# Designing a minibinder for a Polyangium DUF6968 domain-containing protein

Target sequence: MQEVIAERQLDFYSPRGRRPKKVIVRIGKAELDETGETWRAPIEILGPKVGQVFRSRASGVDSMQAVIGAIWLVPVLLRTLTNDTGGRLEFEGSADLGFYMEPHEAFKPPASAKE

Starting binder, 66 residues: MPDAYRLRFVYRPEGRPAPTMVFEPQVDPAGEESEEAARGFLESVAQLLVDLLGPDDTTYRIEPVN

Here is the predicted structure of the unmutated complex.
Amino acid sequence: MQEVIAERQLDFYSPRGRRPKKVIVRIGKAELDETGETWRAPIEILGPKVGQVFRSRASGVDSMQAVIGAIWLVPVLLRTLTNDTGGRLEFEGSADLGFYMEPHEAFKPPASAKE
Amino acid sequence: MPDAYRLRFVYRPEGRPAPTMVFEPQVDPAGEESEEAARGFLESVAQLLVDLLGPDDTTYRIEPVN
């Protein structure tokens, strides 16, 4: 990843483990792809094993959409990466990782409003 | 044998105050245990996105990348 624009450190707890391992999420600068028409924002997730790196990206019609998409994608990637382990992630001691990728009002409105 | 797999996930909400979004996570098989594991990971990502965003406004496919 050439330029990191955002980073967050998380604590990963395996089902047996008492000490957390680090997981680091990085989002990079959105750049135009080879066509000059699509923006791509790279994502890196490091850990929980030392030396383990997962790379992904989000695309958008402009750099803003690509970055927003990358932030939206992070919690999904984290959940997918941790689902098979039985482990869990914390940010600052909380299970709320703070990515806010569920636009509460747009996707989960009050029951009376949507149903 | 492809160099990677890519999920192309499109969220196109209608009648809701949310923008159209495209997500294209990519996984290299070299970083996974197998080609099947790489595609399975992307399918899991897609299913979580469908659960989050709703099936009516989402479409996706997983495709090889060379």
């Amino acid at each position: 990843m050439q330029e990191v624009i955002a980073e967050r450190q998380l604590d990963f707890y395996s089902p047996r483990g008492r000490r957390p391992k680090k997981v680091i999420v990085r989002i990079g600068k959105a750049e135009l792809d080879e066509t000059g028409e699509t923006w791509r924002a790279p994502i890196e997730i490091l850990g929980p094993k030392v030396g383990q790196v997962f790379r992904s990206r989000a695309s958008g019609v402009d750099s803003m959409q690509a970055v927003i998409g990358a932030i939206w994608l992070v919690p999904v990637l984290l959940r997918t990466l941790t689902n098979d382990t039985g482990g869990r992630l914390e940010f600052e001691g909380s299970a709320d990782l703070g990515f806010y990728m569920e636009p509460h009002e747009a996707f989960k409105p009050p029951a009376s409003a949507k149903e | 044998m492809p160099d990677a797999y890519r999920l192309r996930f499109v969220y196109r909400p209608e009648g809701r105050p949310a923008p159209t979004m495209v997500f294209e996570p990519q996984v290299d098989p070299a970083g996974e245990e197998s080609e099947e594991a790489a595609r399975g990971f992307l399918e899991s990502v897609a299913q979580l996105l469908v659960d989050l965003l709703g099936p009516d406004d989402t479409t996706y496919r997983i495709e090889p990348v060379n």

The site on the DUF6968 protein combined a strand, including Phe54 through Gly60, with a helical face bearing Trp72, Leu73, Val76, Leu77 and Leu81. Polar target residues such as Arg57, Gln65, Thr80 and Asp84 accompanied this hydrophobic surface.

All structures and binding outcomes here were computed by a model, not measured. Each round changed the reference, the best binder so far, and was compared with it.

## Round 1: Glu24→Gln and Leu49→Trp

Glu24 lay in the binder's second strand and Leu49 in its first helix. Their contacts were unknown, because the starting binder could not be placed reliably on the target. The variant ranked worse and was dropped. Its placement was also uncertain, leaving the result unexplained.

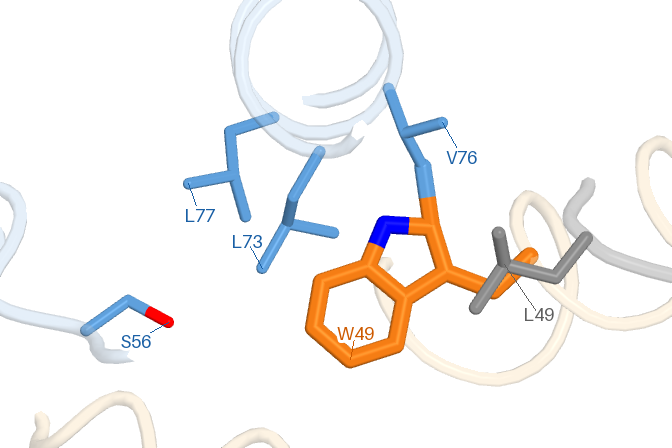
Leu49→Trp, with the old side chain gray, the new one orange, and target Ser56, Leu73, Val76 and Leu77 blue. These views use one predicted model apiece and draw its polar contacts as dashes; the text counts only contacts that most of the models share.

## Round 2: Glu24→Lys and Leu48→Tyr

The charge at binder position 24 was reversed, and a helix leucine with no established partners became aromatic. The calculation disfavored the pair. No dependable complex emerged, and neither change was kept.

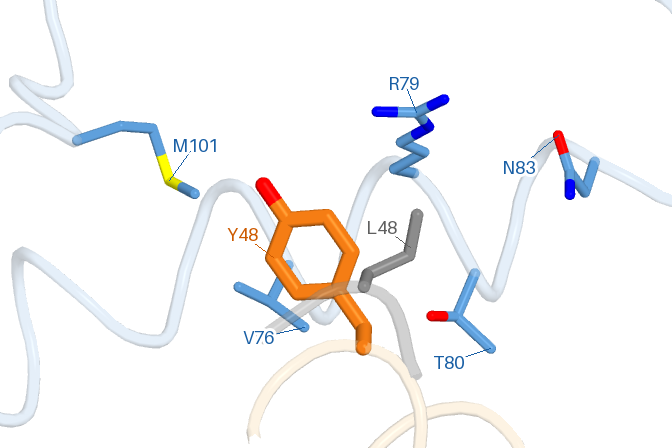
Leu48→Tyr beside target Val76, Arg79, Thr80 and Asn83.

## Round 3: Val45→Arg and Leu52→Phe

Two aliphatic residues of the binder helix, their contacts undetermined, gave way to a charged side chain and an aromatic one. The predicted effect was negative, so the reference stood. Without a trustworthy structure, neither change could be blamed.

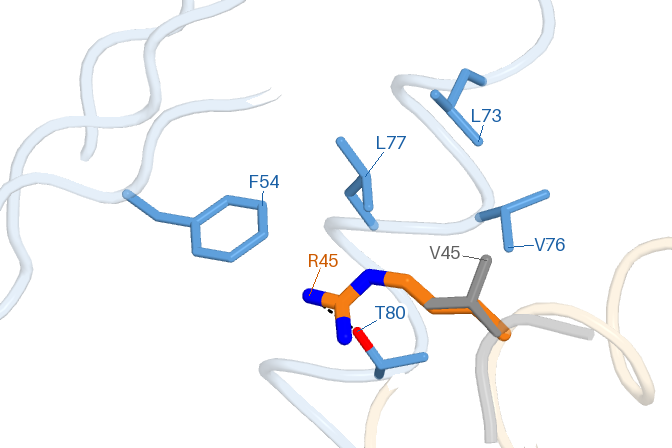
Val45→Arg with target Phe54, Leu73, Val76, Leu77 and Thr80.

## Round 4: Val45→Tyr and Leu49→Ile

In the still unplaced binder helix, position 45 gained a ring and position 49 a branch nearer the backbone. This combination ranked worse and was discarded. How it would meet the target remained unclear.

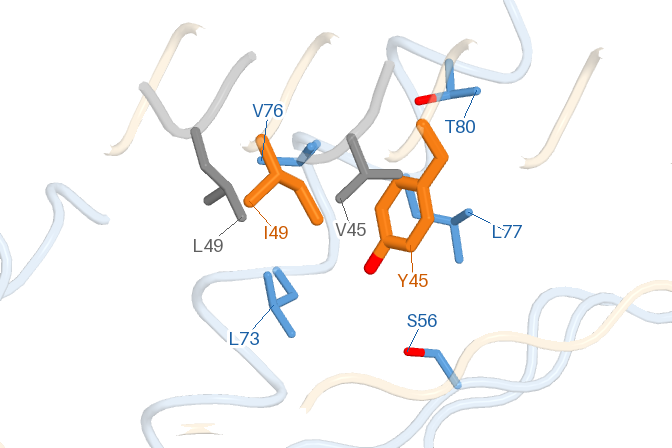
Val45→Tyr and Leu49→Ile with target Leu73, Val76, Leu77 and Thr80.

## Round 5: Val22→Tyr and Val27→Trp

Large aromatics replaced two valines of the binder's second strand, neither with known partners. The ranking hardly moved, and the valines stayed. The extra hydrophobic surface did not produce a well-defined complex.

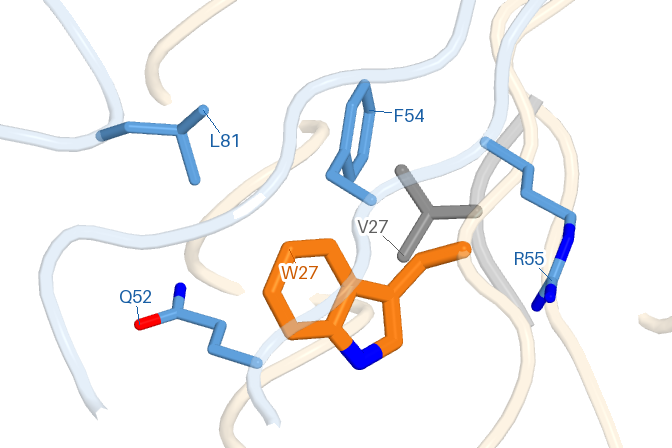
Val27→Trp near target Gln52, Phe54, Arg55 and Leu81.

## Round 6: Tyr11→Leu and Arg16→Phe

Tyr11 in the binder's first strand and Arg16 in a loop, both without assigned contacts, became nonpolar. The predicted effect was about neutral. The binding arrangement stayed unresolved, and the reference was retained.

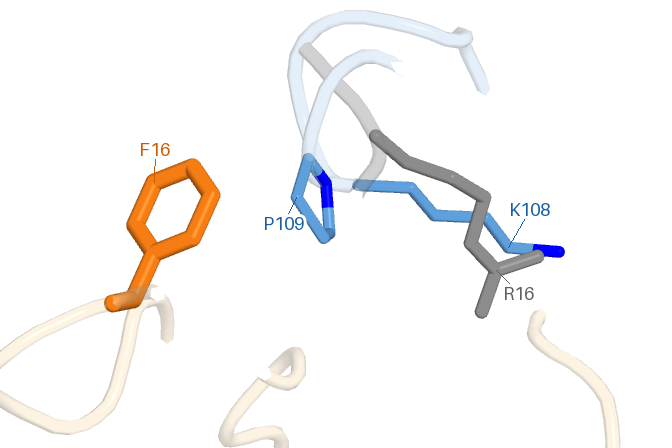
Arg16→Phe near target Lys108 and Pro109, with the old binder superimposed on the new pose.

## Round 7: Tyr11→Phe and Phe23→Leu

Binder Tyr11 lost its hydroxyl and Phe23, in the second strand, lost its ring. What either had touched was unknown. The calculation showed no real preference and still could not settle the binder's position, so both changes were set aside.

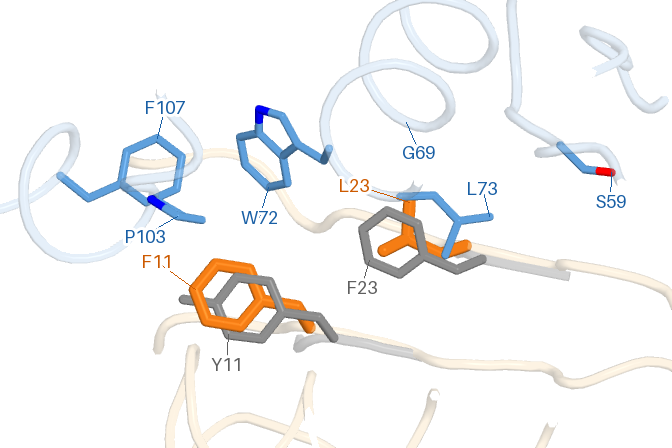
Phe23→Leu and Tyr11→Phe with target Gly69, Trp72, Leu73 and Phe107.

## Round 8: Thr20→Ala and Leu48→Arg

A binder loop threonine was shortened and helix Leu48 became arginine, again with no reliable prior contacts. The variant ranked better and became the reference.

The complex was now well defined. Arg48 lay against target Val76, Arg79 and Thr80 and hydrogen-bonded to Thr80 and Asn83, while Ala20 only grazed target Gln65. Arginine's long stem and polar tip plausibly suited this mixed surface despite the nearby positive charge of Arg79, though neither change was tested alone.

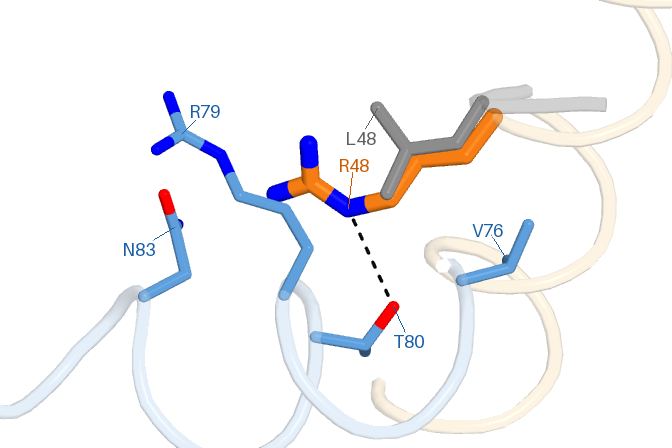
Leu48→Arg with target Val76, Arg79, Thr80 and Asn83.

## Round 9: Pro25→Val and Gln26→Glu

In the binder's second strand, Pro25 had brushed target Ser56, Arg57, Leu73 and Leu77, and Gln26 had skimmed target Phe54 through Arg57. The predicted effect was positive, and both changes were carried forward.

Val25 nestled against target Phe54, Leu73 and Leu77. Glu26 formed a salt bridge with target Arg57, while binder Glu24 lost one with target Arg40. Valine suits strands better than proline, which lacks a backbone NH, so strand geometry, packing and charge pairing may all have contributed.

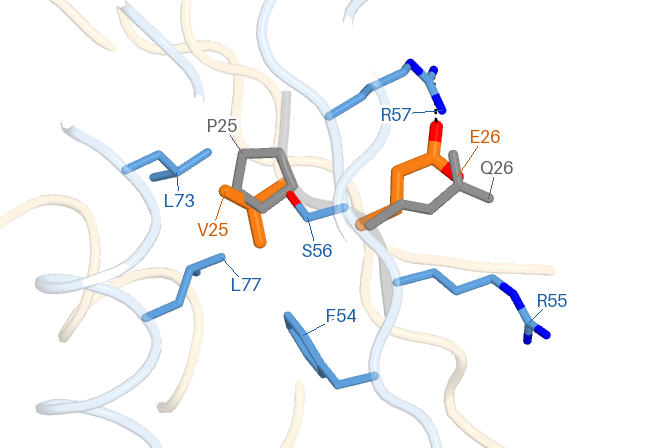
Pro25→Val and Gln26→Glu with target Phe54, Arg57, Leu73 and Leu77.

## Round 10: Leu49→His

Leu49 in the binder helix had rested on target Leu73 and Val76. Histidine ranked far worse and was rejected. The binder could no longer be placed reliably, probably because a flat, polar ring fitted this hydrophobic patch less well than leucine in both shape and chemistry.

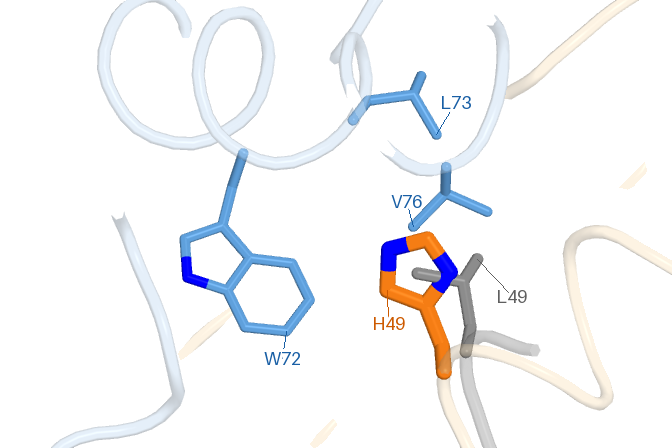
Leu49→His beside target Trp72, Leu73 and Val76.

## Round 11: Glu24→Arg and Arg48→Lys

Binder Glu24 had hydrogen-bonded to the target strand and formed a salt bridge with its Arg57. Binder Arg48 had lain along the target helix, bonding to Thr80 and Asn83. The calculation disfavored the changes, and the reference held.

The placement became uncertain. Arg24 may have repelled target Arg57, and lysine may have failed to reproduce arginine's hydrogen bonds, but the effects could not be separated.

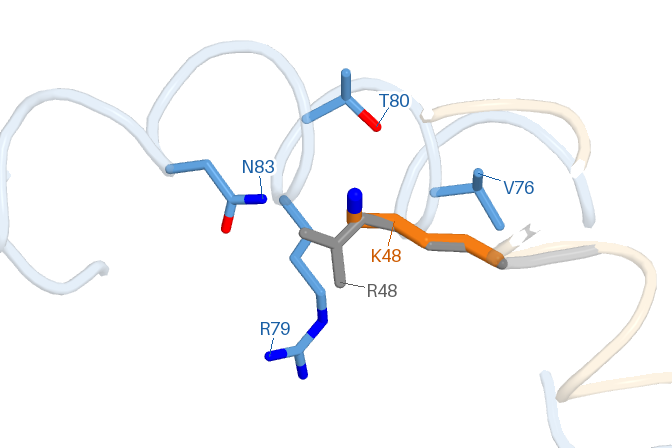
Arg48→Lys with target Val76, Arg79, Thr80 and Asn83.

## Round 12: Pro19→Gln

Pro19, in the binder loop before the second strand, had leaned on target Val61. With glutamine, the design ranked far better and became the reference.

Gln19 made a backbone hydrogen bond with target Gln65 and contacted Phe107. Binder Met21 and Val25 gained packing against target Gly69 and Ser56, respectively, and Glu26 paired its backbone with target Arg55. Binder Tyr11 lost contact with target Trp72, and Arg48 lost its bond to target Asn83. Removing proline's constraint probably let the whole strand settle more closely.

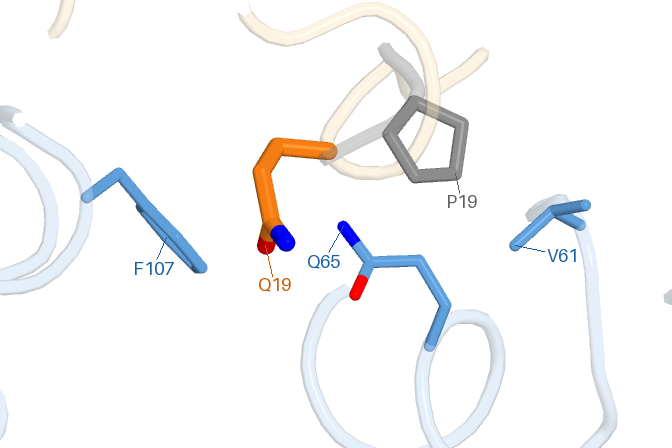
Pro19→Gln with target Val61, Gln65 and Phe107.

## Round 13: Glu32→Phe and Asp56→Glu

Both residues sat in binder loops, where Glu32 had lightly touched target Gln52 and Phe54 and Asp56 had no persistent partner. The calculation favored the pair, which was kept.

Phe32 made only glancing contact with target Phe54 and Asp84, and Glu56 remained unengaged. However, binder Val27 now met target Phe54 and binder Phe41 reached target Asp84, suggesting an indirect benefit that could not be assigned to either change.

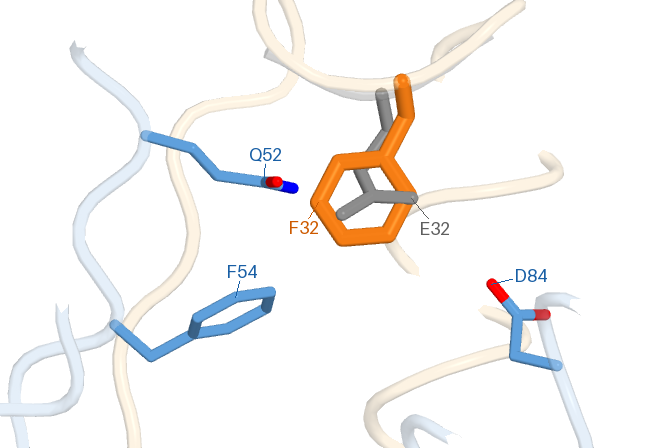
Glu32→Phe near target Gln52, Phe54 and Asp84.

## Round 14: Arg6→Lys and Gln19→Met

Arg6 in the binder's first strand had sat near the similarly charged target Arg57, and Gln19 had made its backbone bond with target Gln65. The variant ranked about level and was not adopted.

Lys6 kept the charge and Met19 kept the bond. This suggested that the backbone at position 19 mattered more than glutamine's side-chain amide.

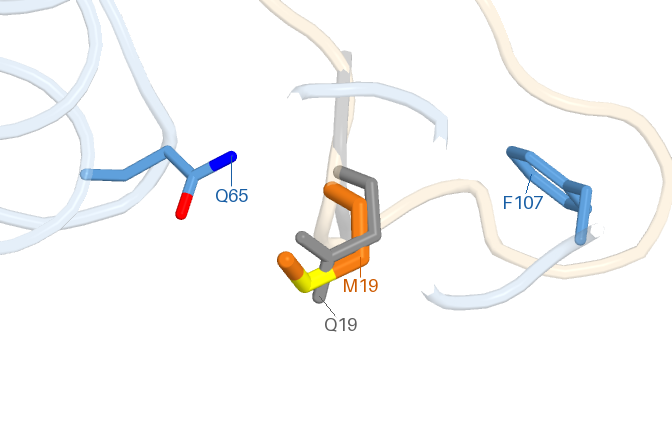
Gln19→Met beside target Gln65 and Phe107.

## Round 15: Leu52→Gln and Val65→Leu

Binder helix residue Leu52 had marginal contact with target Val76 and His104, while Val65 in the third strand had no lasting target contact. The predicted effect was strongly negative, and both changes were dropped.

Gln52 gained a backbone hydrogen bond with target His104, and Leu65 stayed unengaged. Binder Tyr11 and Gln19 met target Phe107, and Glu24 bridged to target Arg40. However, binder Gln19 and Phe41 lost their links to target Gln65 and Asp84, respectively. A polar residue at 52 may have disturbed helix packing, but the contacts did not explain so large a drop.

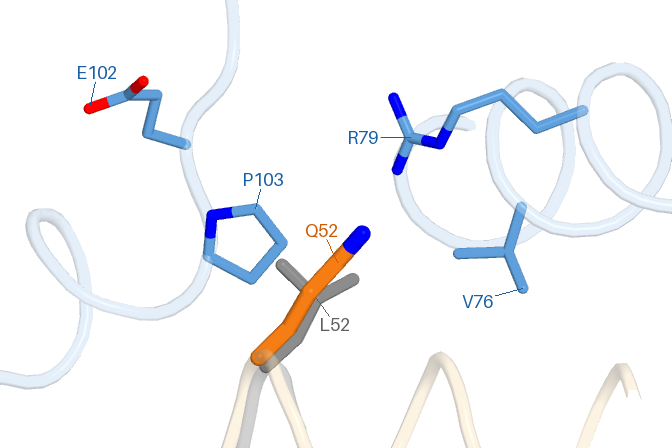
Leu52→Gln with target Val76, Arg79, Glu102 and Pro103.

## Round 16: Glu24→Asp and Phe41→Val

Binder Glu24 had held target Arg57 through backbone pairing, packing and a salt bridge. Phe41, in the binder helix, had spanned target Phe54, Thr80, Leu81 and Asp84. Shortening both was strongly disfavored, leaving the reference unchanged.

Asp24 preserved the Arg57 interactions, but Val41 reached only Phe54, and binder Met21 lost target Gly69. The missing ring was the likelier cause, although it was not isolated.

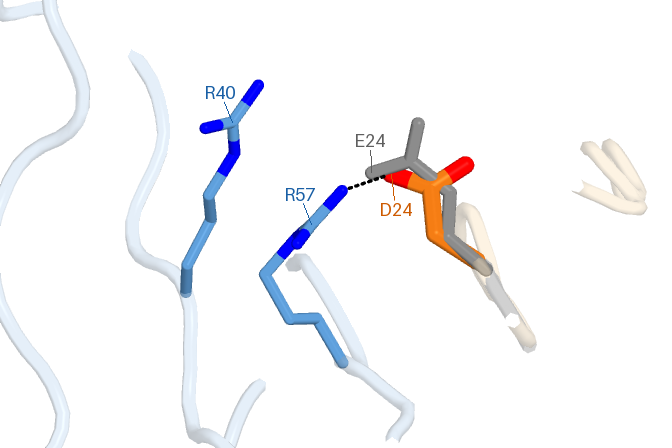
Glu24→Asp with target Arg40 and Arg57.

## Round 17: Glu24→Tyr and Phe41→Ile

Tyrosine replaced the binder glutamate paired with target Arg57, and isoleucine replaced the ring spanning the target's strand and helix. The design ranked far worse and was discarded.

Tyr24 kept the backbone pairing and added a bond to target Ser56, but lacked the salt bridge. Ile41 touched only target Phe54. Target Trp72 now met binder Leu49 and Leu52 instead of Met21, and the contacts of binder Gln19 and Met21 with target Gln65 and Gly69 were lost. Both the missing charge and the shorter reach may have hurt.

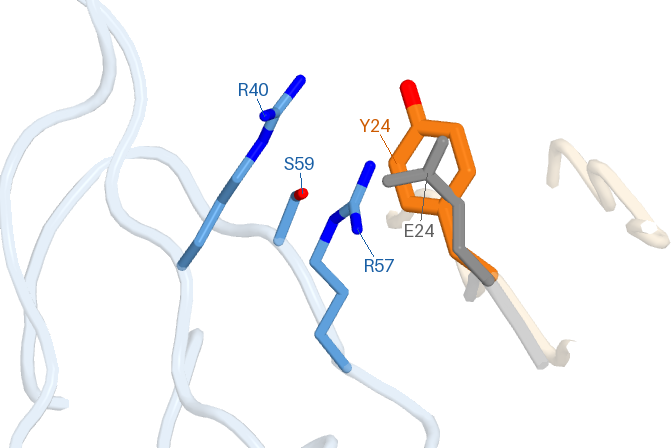
Glu24→Tyr with target Arg40, Arg57 and Ser59.

## Round 18: Val22→Ala and Glu24→Leu

Binder Val22 and Glu24 had paired their backbones with target Ser59 and Arg57, with Glu24 also supplying its salt bridge. The calculation strongly disfavored the changes, and neither was kept.

The backbone bonds survived, but the salt bridge vanished and binder Phe41 lost target Asp84. Binder Arg6 no longer sat near Arg57. Backbone pairing alone seemed insufficient, although trimming Val22 could have shared the blame with the lost charge.

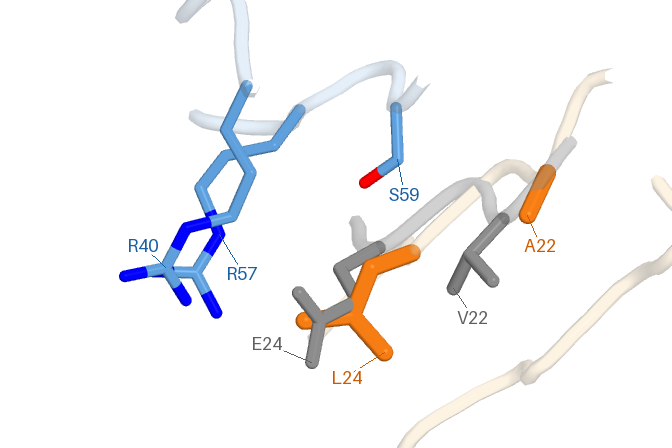
Glu24→Leu and Val22→Ala with target Arg40, Arg57 and Ser59.

## The resulting binder

The best design came from round 13: MPDAYRLRFVYRPEGRPAQAMVFEVEVDPAGFESEEAARGFLESVAQRLVDLLGPEDTTYRIEPVN

It carried Pro19→Gln, Thr20→Ala, Pro25→Val, Gln26→Glu, Glu32→Phe, Leu48→Arg and Asp56→Glu. It ranked far better than the start, and its interface was predicted with confidence.

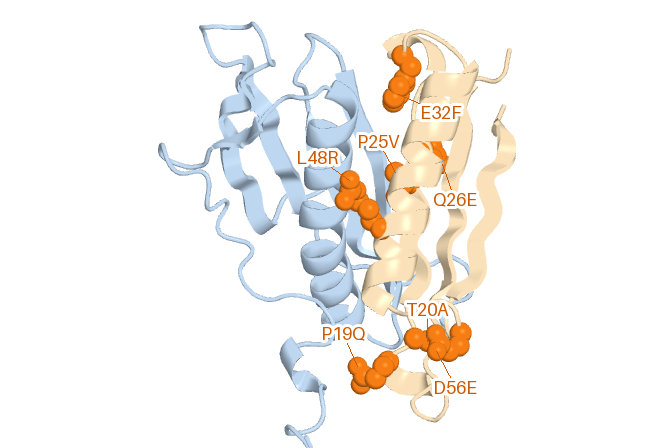
The final complex, with the target pale blue, the binder pale orange and side chains that differ from the start as orange spheres.

## What the target wanted from a binder

The predictions favored a binder strand whose positions 22, 24 and 26 paired with the backbones of target Ser59, Arg57 and Arg55. Between them, hydrophobic Met21, Phe23 and Val25 faced the target helix. An acidic side chain at 24 complemented Arg57, while either glutamine or methionine appeared to serve at 19.

On the binder helix, the favored arrangement had a broad aromatic at 41, compact Val45 against target Leu77 and Thr80, arginine at 48 bonding to target Thr80, and leucine at 49 over target Leu73 and Val76.

The clearest things to avoid, each tested alone, were proline at 19 and histidine at 49. More tentatively, the predictions for paired changes argued against proline at 25, removing the acid at 24, shrinking Phe41, enlarging Val45, and replacing Arg48 or Leu52.